A minibinder against a DUF2750 protein

The target is a DUF2750 domain-containing protein from Pseudomonadota.

Target sequence: MTSQSALSDNEEQNYELFLQQVQASGQVWGLHGKEGWALCESIEFEDTEVFPFWSQEDFAAAMCTEEWSIYEPKAISLEDFLTEWLPGIHEDDALVGPNWDTELTGLEIEPADLAKALAPDA

Starting binder: MSANELMRRYFSLPPEEREEFLRRYARYYSERDLLRGLKRMAPALPREEIREGRRLIVRVYRRYFQ

Every structure and binding outcome here comes from prediction, and none from measurement.

The first trial makes K39V/R40L in helix 3 of the starting binder, the initial parent. Lys39 rests against the target's Cys40, Ile43, Trp100 and Leu104, and Arg40 hydrogen-bonds to the backbone of target Thr65 and Thr102. The pair is a predicted loser for binding. Val39 no longer reaches Trp100, and Leu40 cannot make those bonds. Either loss could be responsible.

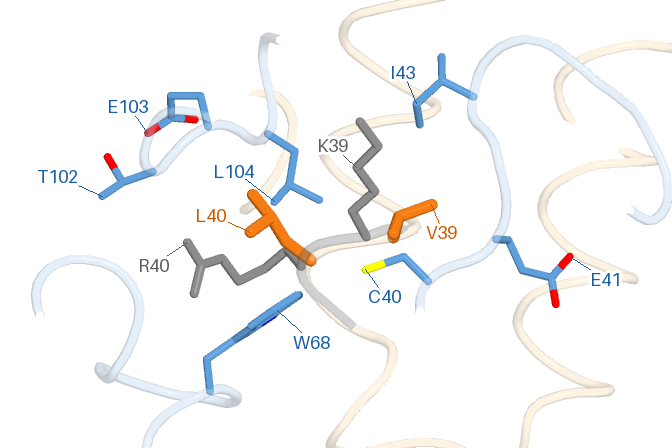
K39V/R40L near target Cys40, Ile43, Trp68 and Leu104, with old side chains gray, new ones orange and target residues blue. Here and below, any dashes link polar atoms that lie close in one sampled model; the description keeps to bonds found in a majority of the models.

The second trial, K39S, changes only the lysine, which also hydrogen-bonds to the backbone of target Leu104. The computed verdict is a loss. Serine merely grazes the target, suggesting that this site needs a long side chain.

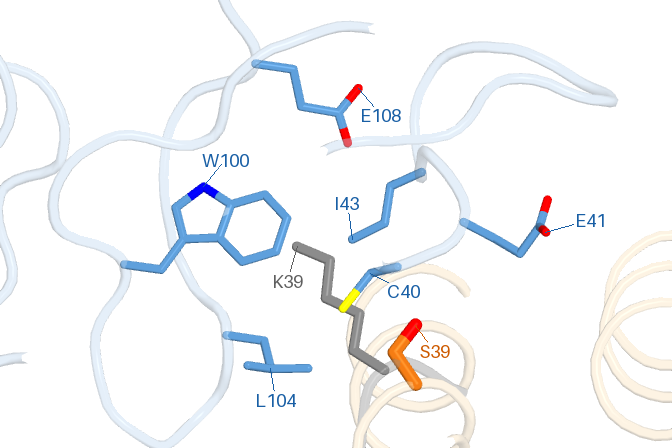
K39S with target Cys40, Ile43, Trp100 and Leu104.

The third trial is A42E/I50L/R55Q. Ala42 brushes the target's Leu39 and Cys40, while in helix 4 Ile50 meets target Glu41 and Arg55 pairs with Glu46 and Asp47. If the binder takes on these swaps, its predicted engagement is severely impaired. No reliable complex emerges. Adding an acid and removing a base may both be costly against so acidic a surface.

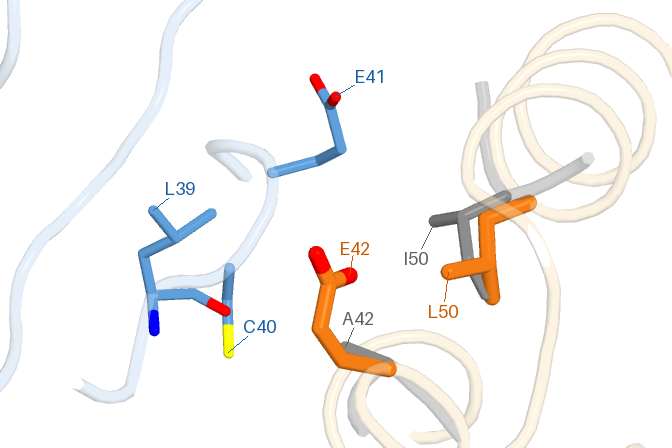
A42E and I50L with target Leu39, Cys40 and Glu41.

The fourth trial, R8Q, replaces a helix 1 arginine that forms salt bridges with the target's Glu66 and Glu67. Binding is predicted to be looser than the parent's. Glutamine manages only a hydrogen bond to Glu67, so the charge seems to matter.

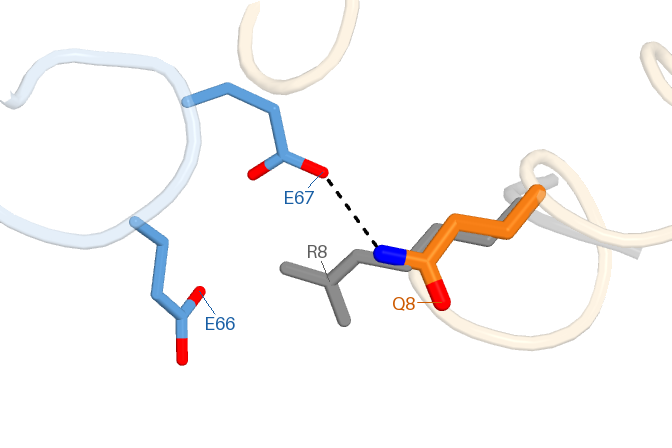
R8Q with target Glu66 and Glu67.

The fifth trial is L35Y/A44F/R55H. In helix 3, Leu35 touches the target's Ile43 and Ala44 its Glu67, while Arg55 bridges to Glu46 and Asp47. The set is a heavy loser in prediction, with no dependable placement on the target. The rings may crowd the interface, or the largely uncharged histidine may be a poor partner for the acids.

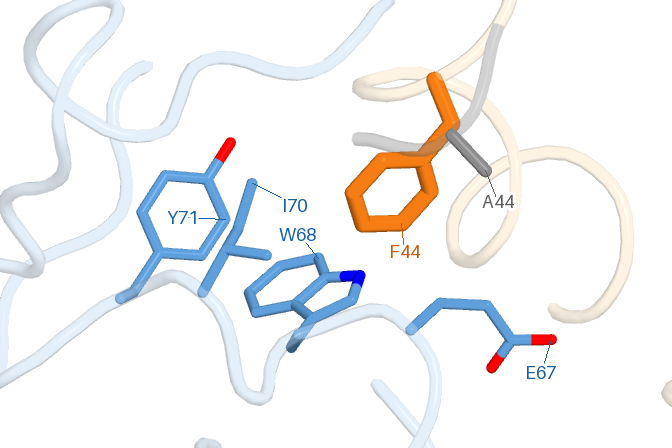
A44F with target Glu67, Trp68, Ile70 and Tyr71.

The sixth trial, R36L, alters a helix 3 residue lying against the target's Leu104. The computed verdict is neutral, and the parent stays. Leucine touches both Leu104 and Ile43 of the target, so nonpolar contact apparently serves as well as arginine here.

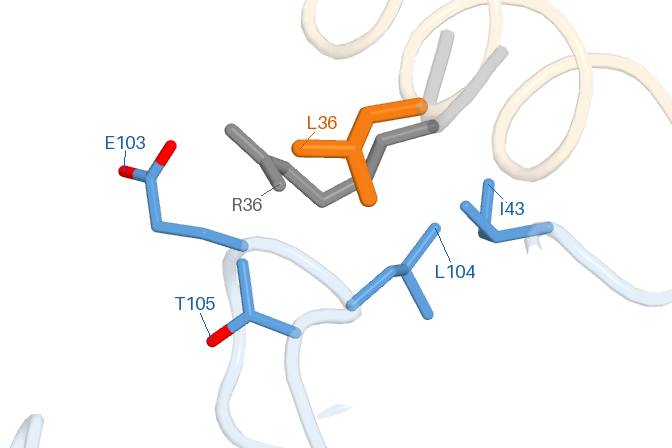
R36L with target Ile43, Leu104 and Thr105.

The seventh trial, L35I, exchanges the leucine beside target Ile43 for its isomer. With this swap, modelled engagement is greatly impaired. The contact with Ile43 survives, and the other contacts offer no explanation. Isoleucine branches close to the backbone and might sit awkwardly at this point in the helix.

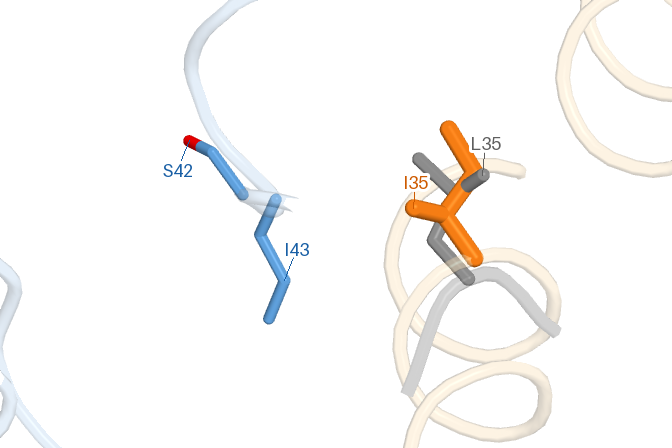
L35I with target Ser42 and Ile43.

The eighth trial is R8A/A44W/R51K. Arg8 pairs with the target's Glu66 and Glu67, Ala44 touches Glu67, and Arg51 in helix 4 bridges to Glu41 and lies along Asp47. Predicted binding is far looser, and no convincing complex forms. Losing Arg8 was already costly, but the other swaps may contribute.

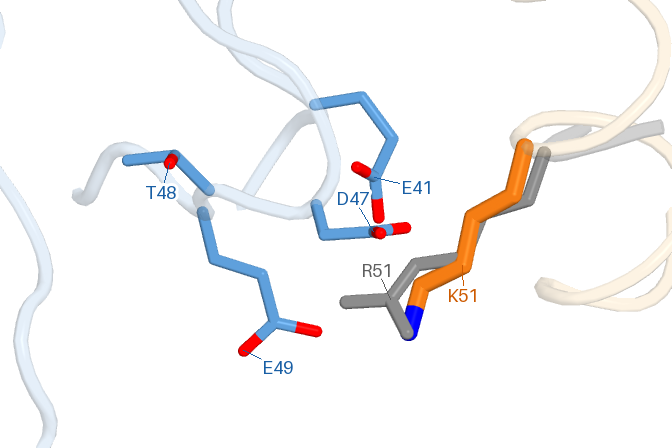
R51K with target Glu41, Asp47 and Glu49.

The ninth trial is R40T/I50N/R54F. Ile50 touches target Glu41, and both arginines hydrogen-bond to target backbone, Arg40 at Thr65 and Thr102, and Arg54 in helix 4 at Ser42 and Ile43. The trio counts as a large predicted loss, leaving the binder's placement uncertain. Threonine is probably too short for those bonds and phenylalanine has no donor, though no swap can be singled out.

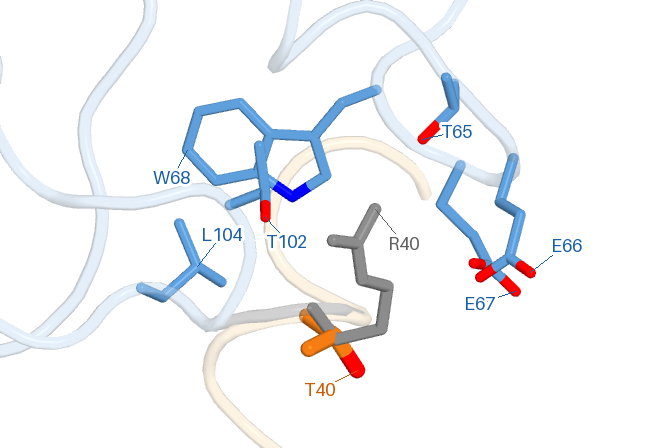
R40T with target Thr65, Glu67, Trp68 and Thr102.

The tenth trial, F11M/L56E, changes residues in helices 1 and 4 that have no lasting contact with the target. The computed verdict is neutral, and the pair is set aside. The new residues also stay clear of the target, which may explain the tolerance.

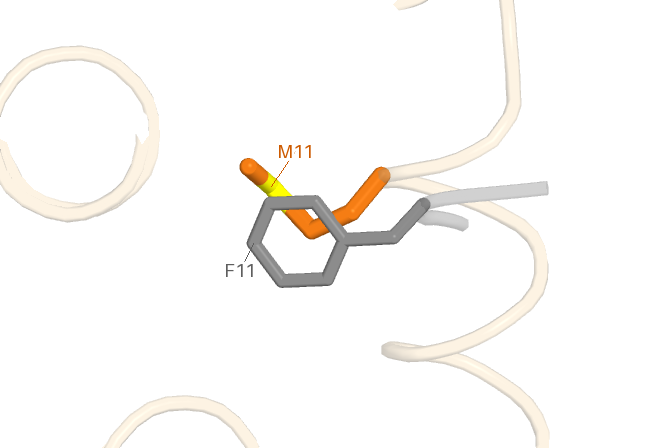
F11M, with no target residue near enough to draw.

The eleventh trial is K39R/R47D/R55L. Lys39 lies among the target's Cys40, Ile43, Trp100 and Leu104, while in helix 4 Arg47 pairs with target Glu49 and Arg55 with Glu46 and Asp47. Engagement is expected to be badly impaired. Arg39 keeps the lysine's contacts and adds a salt bridge to target Glu108, but Asp47 and Leu55 of the binder lose hold of the target. Binder Arg51 also loses its bridge to Glu41. The weakened charge pairing along helix 4 is the likeliest cause.

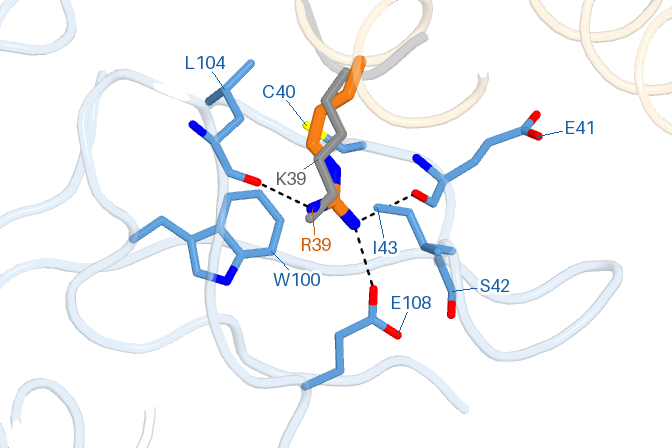
K39R with target Cys40, Ile43, Trp100, Leu104 and Glu108.

The twelfth trial, R54M, removes the arginine that bonds to the backbone of target Ser42 and Ile43. The prediction is for much looser binding, with no trustworthy complex. Methionine offers length but no hydrogen-bond donor, which may be what this loop requires.

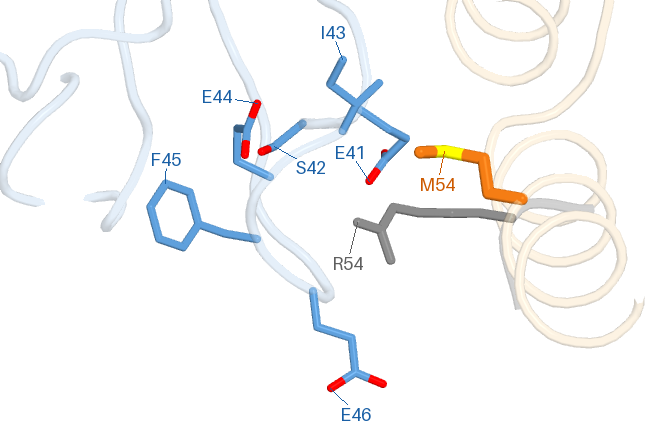
R54M with the target loop from Glu41 to Glu46.

The thirteenth trial, R54Y, replaces the same backbone-binding arginine with an aromatic residue. The swap is neutral for predicted binding and is not kept. Tyrosine hydrogen-bonds to the backbone of target Ile43 and leans on Ile43 and Glu46. A donor with sufficient reach thus seems more important than charge, consistent with the results for methionine and phenylalanine.

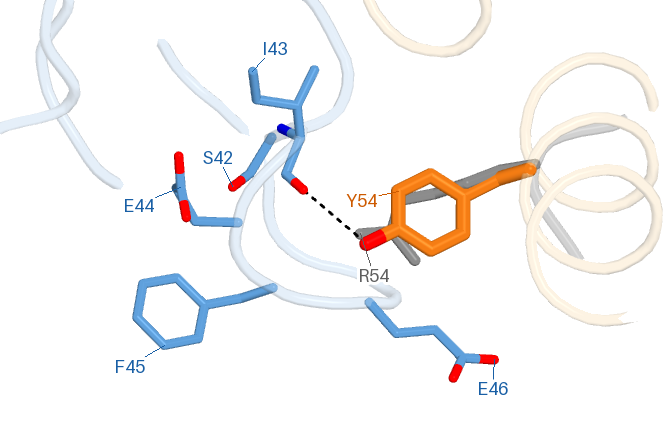
R54Y with target Ser42, Ile43 and Glu46.

The fourteenth trial combines R36L/K39R, where both old residues touch the target's Leu104 and Lys39 also meets Cys40, Ile43 and Trp100. The computed verdict is a gain, and this design becomes the parent. Leu36 settles against target Ile43 and Thr105, while Arg39 retains the lysine's contacts and pairs with target Glu108. Since R36L alone was neutral, Arg39 probably helps, although it may need the leucine beside it.

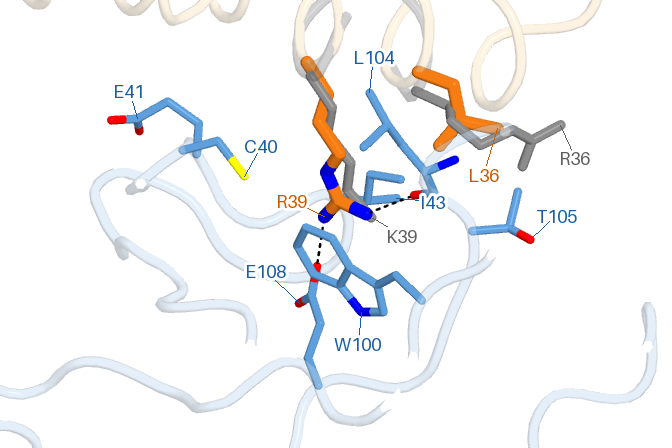
R36L/K39R with target Ile43, Trp100, Leu104, Thr105 and Glu108.

The fifteenth trial is A3P/L34I/I50A. Ala3 in helix 1 and Leu34 in helix 3 make no steady target contact, and Ile50 now only skims target Glu41. With these swaps, predicted engagement is enhanced, and all three pass into the parent. The new residues add no contacts of their own. Binder Arg51 gains one with target Asp47 and Leu35 eases away from Ile43, but these shifts do not clearly explain the gain.

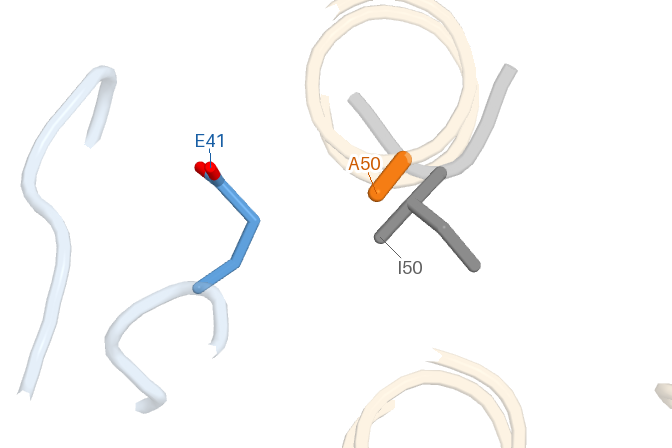
I50A with target Glu41.

The sixteenth trial is L35A/R51F. Leu35 by now hardly meets the target's Ile43, while Arg51 bridges to Glu41 and lies along Asp47. Modelled binding is far looser than the parent's. Ala35 touches Ile43, and Phe51 lies against target Glu41, Asp47 and Glu49 with no charge to offer them. The lost salt bridge is a plausible cause, but position 35 has also proved sensitive by itself.

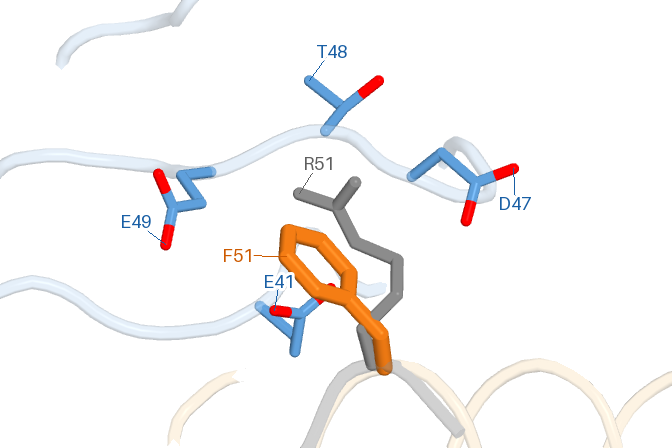
R51F with target Glu41, Asp47 and Glu49.

The seventeenth trial, L45V, changes a residue in the loop between helices 3 and 4 that has no persistent target contact. It is a predicted winner and is kept. Valine also stays off the target, but neighboring Ala44 now touches target Glu67, so the benefit may come indirectly through the shape of the loop.

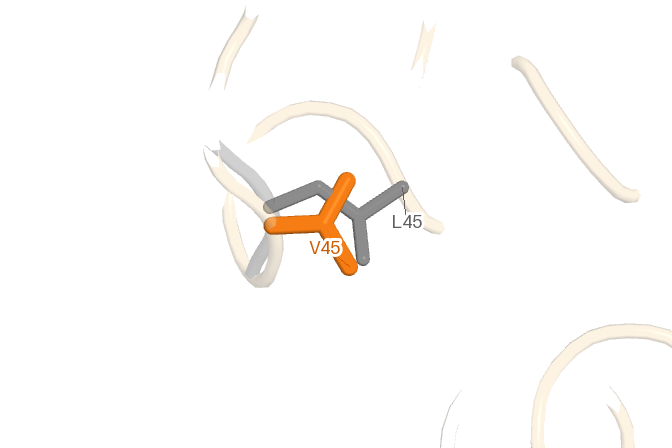
L45V, with no target residue close enough to show.

The best design carries A3P/L34I/R36L/K39R/L45V/I50A and is predicted to bind far better than the start, with a confidently modelled interface.

Final binder: MSPNELMRRYFSLPPEEREEFLRRYARYYSERDILLGLRRMAPAVPREEAREGRRLIVRVYRRYFQ

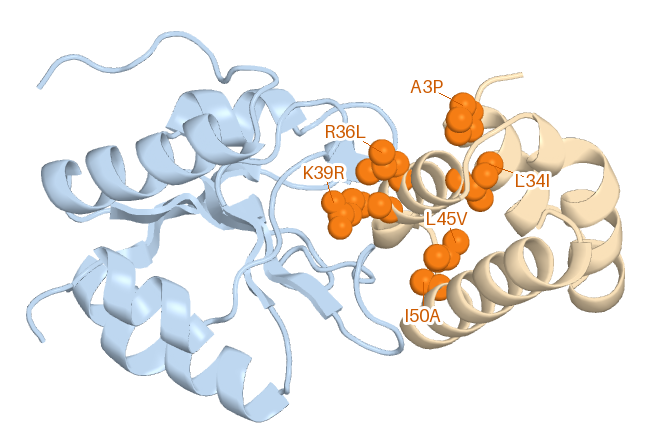
The final complex, with the target pale blue, the binder pale orange and the changed side chains as orange spheres.

The predictions favor a binder that meets this acidic target with long, basic side chains. Arg8 pairs with the target's Glu66 and Glu67, and Arg47, Arg51 and Arg55 face its Glu49, Glu41 and Asp47, although those three were only changed alongside other swaps. Arg39 spans the target's nonpolar patch of Cys40, Ile43, Trp100 and Leu104 and reaches Glu108, with Leu36 well suited beside it. Target backbone is also a partner, for Arg40 at Thr65 and Thr102, and for a long donor at binder position 54, arginine or tyrosine, at Ile43. Binder Pro43, never varied, rests against target Trp68, Ile70 and Tyr71.

The predictions disfavor short side chains at binder position 39, loss of the donor at 54, replacement of Leu35, and removal of the charges facing the target's acids. Bulky rings at 44 appear only in designs that fare badly, so alanine is the safer choice. Swaps with little or no target contact can still improve predicted binding, perhaps by adjusting how the interface residues are presented.